# Fitting a minibinder to a t-SNARE coiled-coil protein

The surface this binder covers is mostly helical, a stretch of hydrophobic side chains interspersed with threonines and charged residues. It belongs to a t-SNARE coiled-coil homology domain-containing protein from Bdelloidea, and the binder is a 78-residue minibinder with three helices.

Target sequence: MTTSDHRHSNHHKDLSNVHNVTDNSNSRDAQIDSELLELETALNDIEKAMDKIDSQNSHIQTKLRDLLESNRQMTKEFTDIRRGMTNKFKDVTRDLEQTSGTAHDLAAVTSNTLNKIEHEMTPKNDNKNFK

Starting binder: PSKKAESILKIKDVIYTGAKLILAAAKAGDPEAEIRVLKAMISKMEELEKEEENPSLKEQISEIITQLKEALEKAESQ

Predicted complex (target, then binder):
Amino acid sequence: MTTSDHRHSNHHKDLSNVHNVTDNSNSRDAQIDSELLELETALNDIEKAMDKIDSQNSHIQTKLRDLLESNRQMTKEFTDIRRGMTNKFKDVTRDLEQTSGTAHDLAAVTSNTLNKIEHEMTPKNDNKNFK
Amino acid sequence: PSKKAESILKIKDVIYTGAKLILAAAKAGDPEAEIRVLKAMISKMEELEKEEENPSLKEQISEIITQLKEALEKAESQ
């Protein structure tokens, strides 16, 4: 947001020459003065619009920064959850392999779950697309 | 993406929890508990398979169910 004094105080001020008005040229001079006032008003409106655009641009940049940081944080949280679950599966698979009977038979299930299902959780499957 | 990730977490939760219970039952020397846990895992996985719309995940769930049923058959035949 840009806050500035609007100091273009009609210093287009060159129009202070009231003494230059003559009867035949008064209508023409008044028309010129009116057109100069309209121009000054339009330029002031443009300046205000530009200030508003600058403020909106700064706000948009802040919003984009916030979105990028939020995305980074969410990606980190998801990665931490995946790492924790991967470690749990490795531990339980090792324990199952060291047991006999039904528990031993389940080791293949936990290993398959870790290896095959894990590939489906990858948000970047570019390697699977061979590009 | 979060729907697919959510499905995968449910599958992992069923398998992990079942594996921990099977280990506990094996440590206790309780083969009937092992059979009960296998049956519960199969039932829950069949539920997840039916609800799953992603063909790749559905096929992987079906493979897991097949492995669990083979383990159950072995456990019941003693």
């Amino acid at each position: 947001m840009t806050t500035s004094d609007h100091r273009h105080s009609n210093h287009h001020k060159d129009l202070s020459n009231v003494h230059n008005v003559t009867d035949n040229s008064n209508s023409r001079d008044a028309q010129i003065d009116s057109e100069l006032l309209e121009l000054e008003t339009a330029l002031n409106d443009i300046e205000k619009a530009m200030d508003k655009i600058d403020s909106q641009n700064s706000h948009i940049q802040t919003k984009l920064r916030d979105l990028l940081e939020s995305n980074r944080q969410m990606t980190k949280e998801f990665t931490d959850i995946r790492r924790g679950m991967t470690n749990k599966f490795k531990d339980v698979t090792r324990d199952l392999e060291q047991t006999s009977g039904t528990a031993h038979d389940l080791a293949a299930v936990t290993s398959n779950t870790l290896n095959k299902i894990e590939h489906e959780m990858t948000p970047k499957n570019d390697n699977k697309n061979f590009k | 993406p979060s729907k697919k990730a959510e499905s995968i977490l449910k599958i992992k939760d069923v398998i992990y929890t079942g594996a921990k219970l099977i280990l506990a039952a094996a440590k206790a020397g309780d083969p009937e508990a092992e059979i009960r846990v296998l049956k519960a895992m199969i039932s829950k996985m069949e539920e997840l398979e039916k609800e799953e719309e992603n063909p790749s995940l559905k096929e992987q769930i079906s493979e897991i169910i097949t492995q669990l049923k083979e383990a159950l058959e072995k456990a019941e035949s003693q």

All structures and all changes in binding here come from computation, not from experiment. Each variant is made from the best design so far and compared with it. Edits are always in the binder.

## 1. Q60Y and A75L

What do two bulkier side chains on helix 3, Q60Y and A75L, do to the starting design?

Predicted affinity falls sharply. Binder Q60 lies against target K116 and I117 and hydrogen-bonds to target E120, while A75 only grazes target T102. The variant cannot be placed reliably, so its contacts are unknown. A rigid ring may fit poorly where flexible glutamine sits, but the leucine could also be responsible.

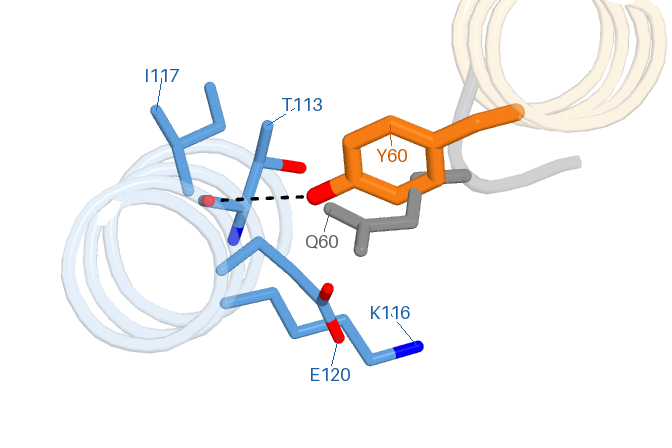
Q60Y beside target T113, K116, I117 and E120, with the old side chain gray, the new one orange and target residues blue. The close-ups each come from a single predicted structure, whose polar contacts are dashed; only those that persist from model to model count as bonds in the text.

## 2. K12R and S56L

How does the binder fare with K12R on helix 1 and S56L on helix 3?

It is a poorer predicted binder. R12 keeps the lysine's contacts with target M85 and F89, but loses the salt bridge to target E118 and brings its positive charge near target K88. L56 touches target E120 without the serine's hydrogen bond. Elsewhere, binder K4 gains target F78, while I8 loses target E120 and Q60 loses target I117. Charge repulsion and lost polar contacts may share the blame.

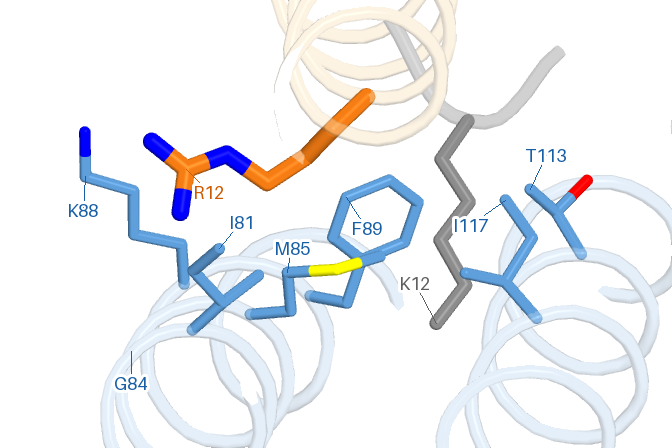
K12R among target residues including M85, K88 and F89.

## 3. P1M and D13N

Do P1M, at the amino terminus, and D13N, on helix 1, make a difference?

Yes, the variant is superior by the score, and both edits are carried forward. Position 1 makes no lasting contact before or after. N13 brushes target M85, whereas D13 has no regular partner, and binder K74 loses its packing against target D105. These small shifts do not explain the gain.

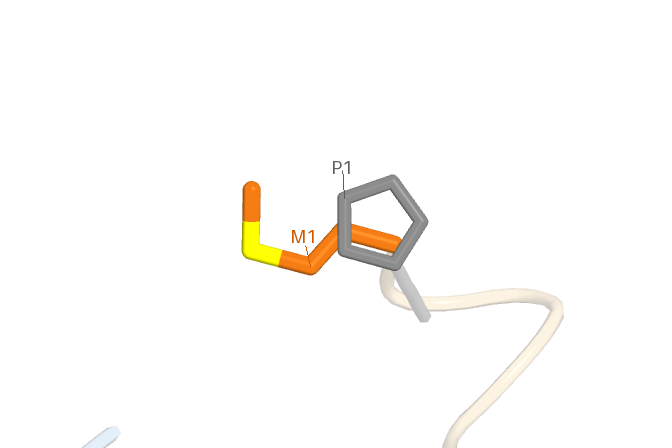
P1M, with no target residue near enough to be drawn.

## 4. I22M, L23Y and E34Y

What follows from combining I22M and L23Y on helix 1 with E34Y on helix 2?

The result is a much poorer predicted binder, with no dependable model of the complex. Beforehand, I22 rests on target A103 and L106, L23 meets target D95 and L96, and E34 hydrogen-bonds to target T102. All three face one short stretch of the target, where two new aromatic rings may be too much bulk.

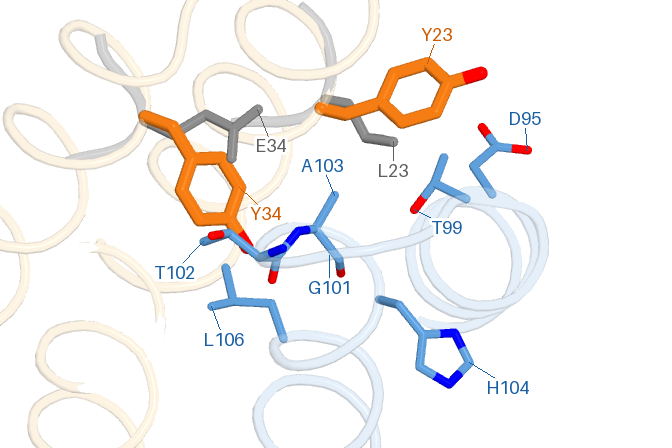
L23Y and E34Y laid onto the earlier design's pose, near target D95, T99, T102 and A103.

## 5. I15Y, Y16F and Q67S

Which way does the prediction move with I15Y and Y16F on helix 1 and Q67S on helix 3?

Predicted affinity drops steeply, and the binding arrangement becomes uncertain. In the best design so far, I15 nestles among target F89, V109, T110 and T113, and Y16 covers target K88, F89 and V92. Q67 only skims target V109 and N112. Forcing tyrosine into the enclosed space at position 15 is a plausible cause, though the edit is not tested alone.

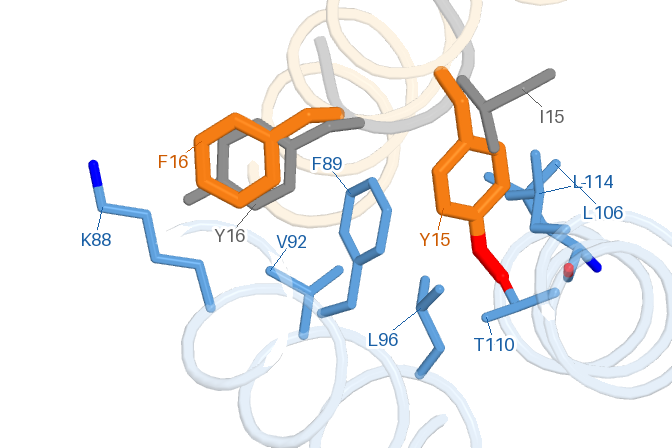
I15Y and Y16F near target K88, F89, V92 and T110.

## 6. I15T and L23E

How does helix 1 respond to the more polar side chains of I15T and L23E?

This variant is far inferior by the score and has no trustworthy placement. Threonine keeps isoleucine's branching but offers less nonpolar surface to target F89 and V109. Glutamate replaces a leucine that touches target D95 and L96, so it could repel the first and make a poor partner for the second.

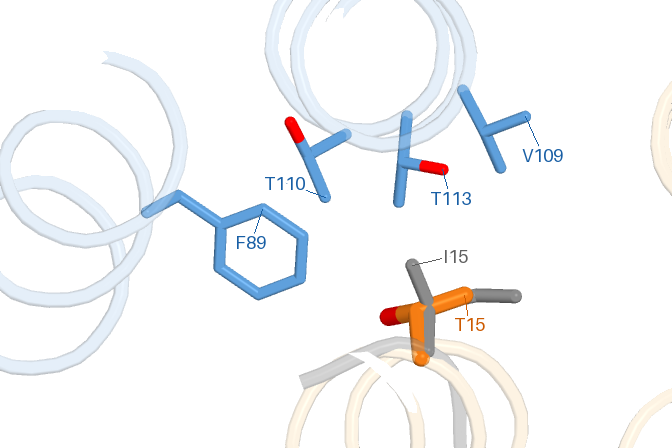
I15T superimposed on the earlier design's pose, with target F89, V109, T110 and T113.

## 7. K4M and A19K

What happens when K4M and A19K move a positive charge along helix 1?

Predicted affinity falls a long way. Binder K4 holds target E120 through a salt bridge and a hydrogen bond to its backbone, and a methionine side chain can supply neither. A19 sits against target V92, a nonpolar spot that probably suits a long, charged lysine badly. The new complex is too uncertain to show which matters more.

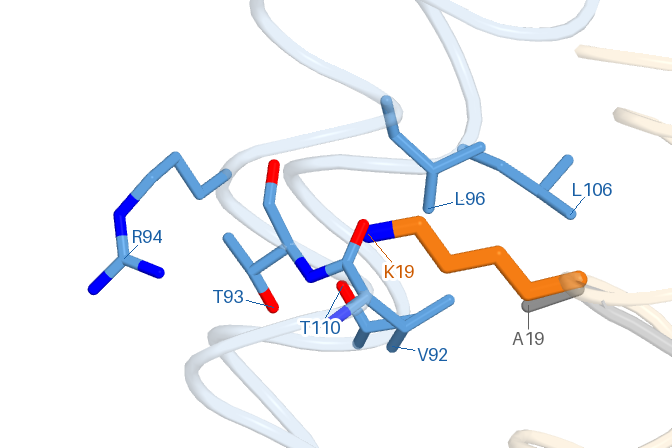
A19K laid onto the earlier design's pose, near target V92, L96 and L106.

## 8. E34A and L68F

Is anything gained or lost by pairing E34A on helix 2 with L68F on helix 3?

The pair gives a far poorer predicted binder, whose position on the target is unresolved. Alanine cannot make the hydrogen bond from binder E34 to target T102, and phenylalanine may overfill the space where L68 meets target V109. Both variants that replace E34 fare badly, but each carries other edits.

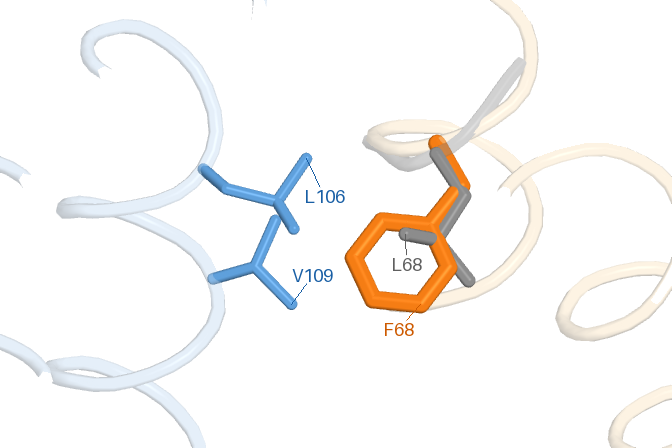
L68F overlaid on the earlier design's pose, beside target L106 and V109.

## 9. L9F and I22L

What comes of two hydrophobic exchanges on helix 1, L9F and I22L?

The variant is inferior by the score. Neither leucine nor phenylalanine at position 9 has a consistent target partner here. L22 keeps the isoleucine's contacts with target A103 and L106 and adds target T102. The contacts leave the decline unexplained: touching more residues does not guarantee a better prediction.

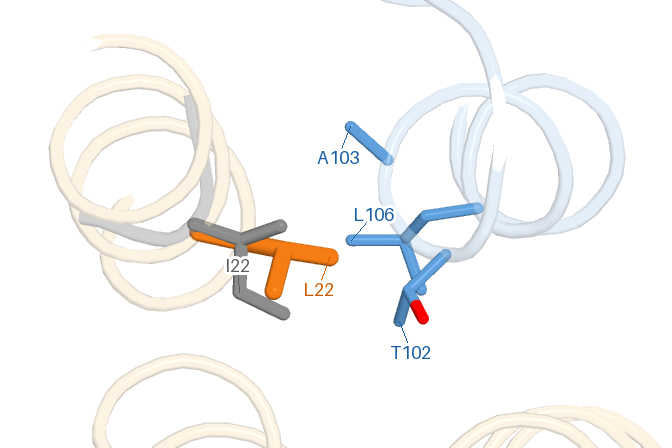
I22L with target T102, A103 and L106.

## 10. L57K and A71S

How do the polar replacements L57K and A71S on helix 3 affect the design?

Predicted affinity falls. L57 lightly touches target I117 and E120, whereas K57 holds on to neither. Position 71 trades a faint contact with target L106 for one with target D105. Binder K4, although unedited, loses its salt bridge, hydrogen bond and packing with target E120, so part of the cost may be indirect.

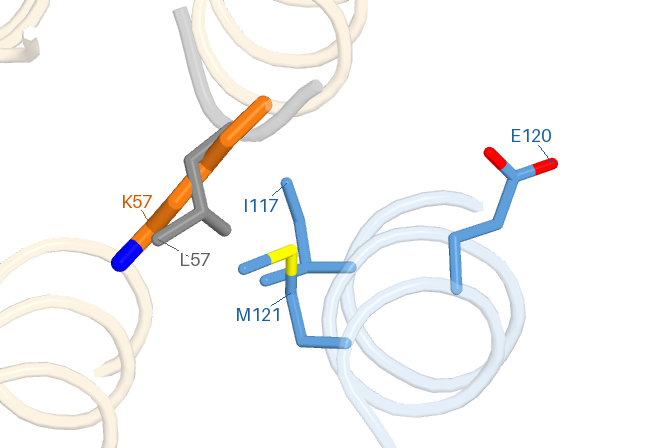
L57K near target I117, E120 and M121.

## 11. I15M and A71D

Where do I15M on helix 1 and A71D on helix 3 leave the binder?

They leave it far inferior by the score, with no reliable bound structure. Methionine is hydrophobic but may not reproduce isoleucine's compact fit among target F89, V109, T110 and T113. Aspartate replaces an alanine at the edge of target L106, and its charge could be unwelcome both there and beside target D105.

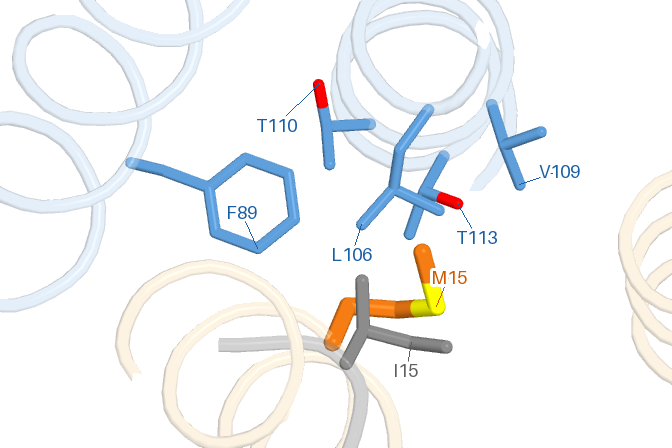
I15M among target F89, L106, V109, T110 and T113.

## 12. Q60K and A71I

What is the effect of Q60K and A71I, both on helix 3?

Predicted affinity rises, and this becomes the best design so far. K60 retains the glutamine's contacts with target K116 and I117 and adds a salt bridge to target E120. I71 settles against target D105 and L106, where alanine scarcely reaches L106, although binder M41 loses its own contact with that leucine. Charge pairing and fuller packing are both plausible contributors, and neither is isolated.

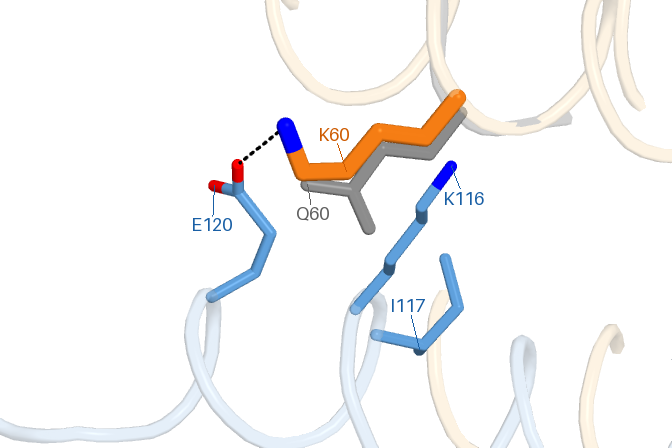
Q60K beside target K116, I117 and E120.

## 13. Y16Q, I22Y and L38Y

How does the updated design take Y16Q and I22Y on helix 1 together with L38Y on helix 2?

It becomes a much poorer predicted binder and cannot be positioned with confidence. Y16Q removes the ring lying over target K88, F89 and V92. The new tyrosines replace I22, against target A103 and L106, and L38, against target T102. As in variant 4, aromatic bulk may crowd this part of the target.

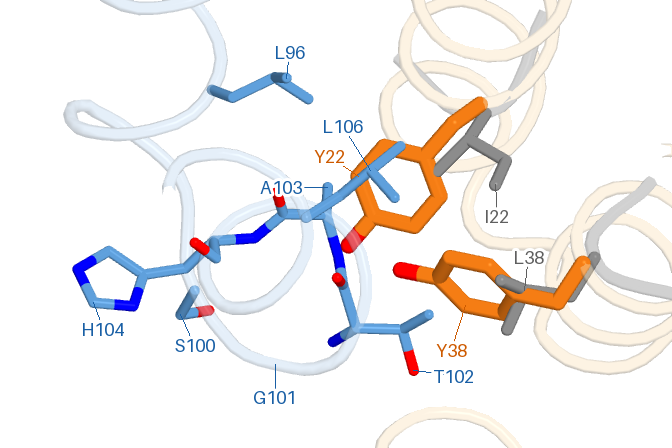
I22Y and L38Y laid onto the earlier design's pose, near target T102, A103 and L106.

## 14. E63K and I64K

What do the adjacent lysines of E63K and I64K bring to helix 3?

They bring a large fall in predicted affinity. Binder E63 forms a salt bridge with target K116, and I64 lies against target I117. The variant's contacts cannot be established, but it probably turns an attraction into a repulsion while pushing a charge into a hydrophobic contact.

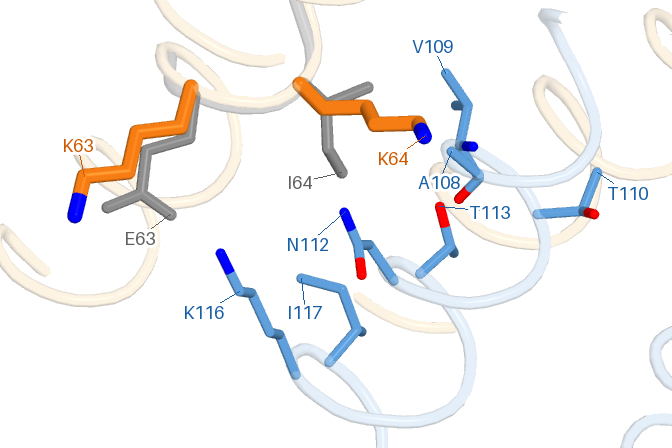
E63K and I64K superimposed on the earlier design's pose, near target T113, K116 and I117.

## 15. I8A, L23F and E63R

How does a variant with I8A and L23F on helix 1 and E63R on helix 3 compare?

By the score it is greatly inferior, and no clear binding mode emerges. Alanine removes most of the side chain that meets target I117, E120 and M121. Phenylalanine adds bulk where L23 touches target D95 and L96, and arginine reverses the charge paired with target K116. Any of the three could be costly.

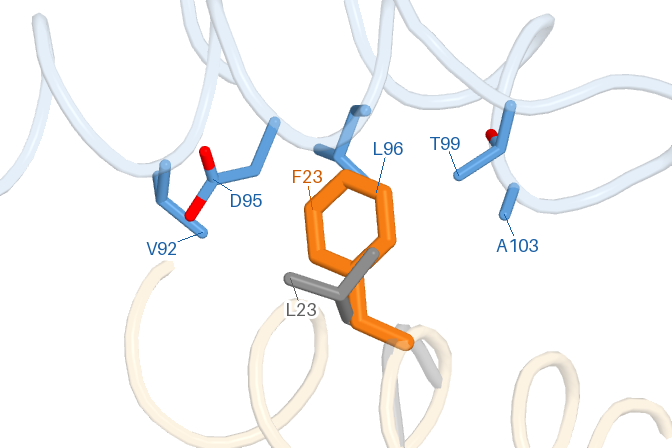
L23F overlaid on the earlier design's pose, near target V92, D95 and L96.

## 16. N13Q, A19L and A75M

What if three side chains grow, through N13Q and A19L on helix 1 and A75M on helix 3?

Predicted affinity falls heavily, leaving the complex ill defined. Before the edits, N13 just reaches target M85, A19 abuts target V92 and A75 abuts target T102. Alanines already touching the target may have little room to grow. That reading also fits variants 1 and 7, though neither position is ever edited alone.

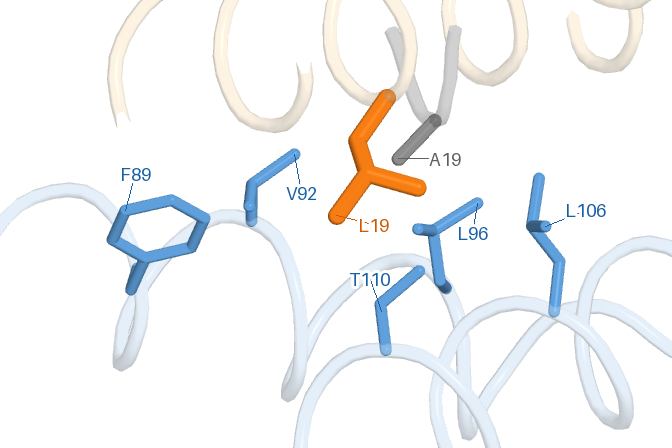
A19L among target F89, V92, L96, L106 and T110.

## 17. L9V, I11F and Y16W

Does reshaping helix 1 with L9V, I11F and Y16W help or hurt?

It hurts, giving a poorer predicted binder. V9 loses the leucine's slight contact with target M85, F11 meets target I117 more fully than isoleucine does, and W16 covers target K88, F89 and V92 just as tyrosine does. These contacts offer no clear reason for the loss.

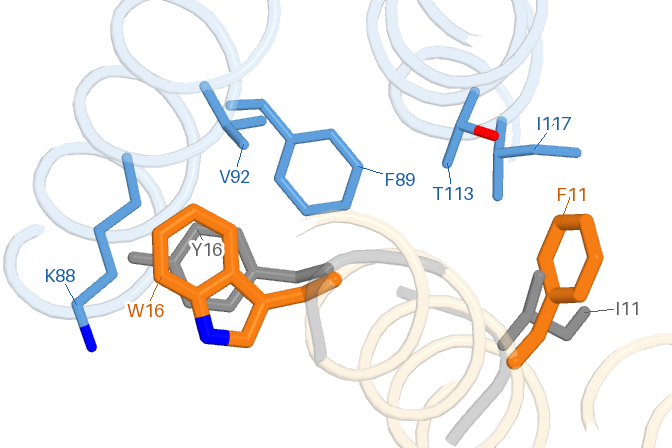
Y16W and I11F with target K88, F89, V92, T113 and I117.

## 18. K12Y, Y16E and P31K

What results from K12Y and Y16E on helix 1, along with P31K on helix 2?

The variant is a better predicted binder, and all three edits are kept. Y12 gives up the salt bridge to target E118, keeps target M85 and F89, and adds target I81, T113, L114 and I117. E16 retains only target F89, losing K88 and V92, and position 31 has no stable contact either way.

Binder M1 now touches target E77, to which binder S2 hydrogen-bonds. Meanwhile, binder I8, I15 and K20 lose target E120, V109 and V92, respectively. Tyrosine filling a largely hydrophobic patch is an appealing explanation, but the edits are not separated.

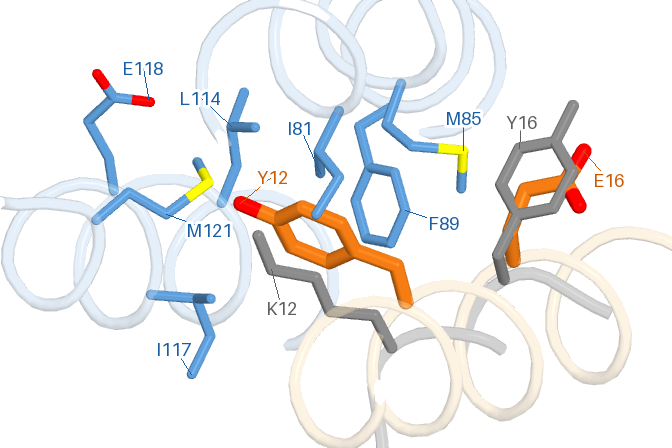
K12Y and Y16E near target I81, M85, F89, L114, I117 and E118.

## What this target wants from a binder

Variant 18 is the overall best and is far superior to the start by the score. It carries P1M, K12Y, D13N, Y16E, P31K, Q60K and A71I.

Final binder: MSKKAESILKIYNVIETGAKLILAAAKAGDKEAEIRVLKAMISKMEELEKEEENPSLKEKISEIITQLKEILEKAESQ

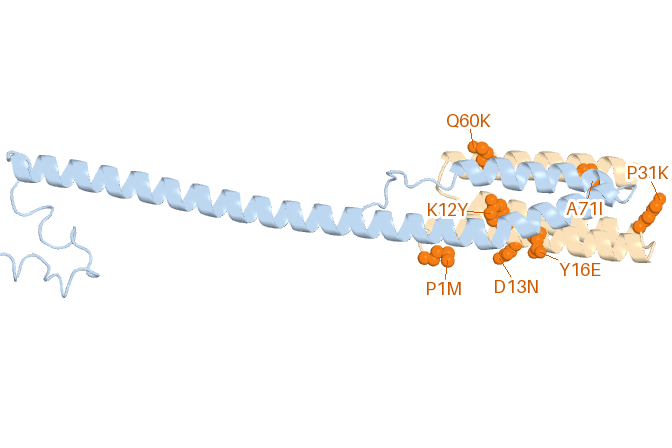
The whole final complex, with the target pale blue, the binder pale orange and side chains that differ from the start as orange spheres.

Every variant combines edits, so lessons about single positions are inferences. The predictions favor a hydrophobic face on binder helix 1: I8 against target I117 and M121, tyrosine at 12 spanning target I81, M85, F89 and L114, and isoleucine at 15 against target F89, T110 and T113. Branched aliphatic residues at 22 and 23 extend that face to target L106 and L96. Position 16 need not be aromatic, at least alongside Y12.

On helix 3, they favor aliphatic side chains at 64, 68 and 71, facing target T113, V109 and L106. Complementary charges border this core, with binder K4 and K60 paired to target E120, binder E63 to target K116, and binder K74 to target D105.

The predictions disfavor variants that replace I15, enlarge A19 or A75, put aromatic rings at 22, 23, 34, 38 or 68, make position 63 positive, or put polar side chains at 57, 64 or 71.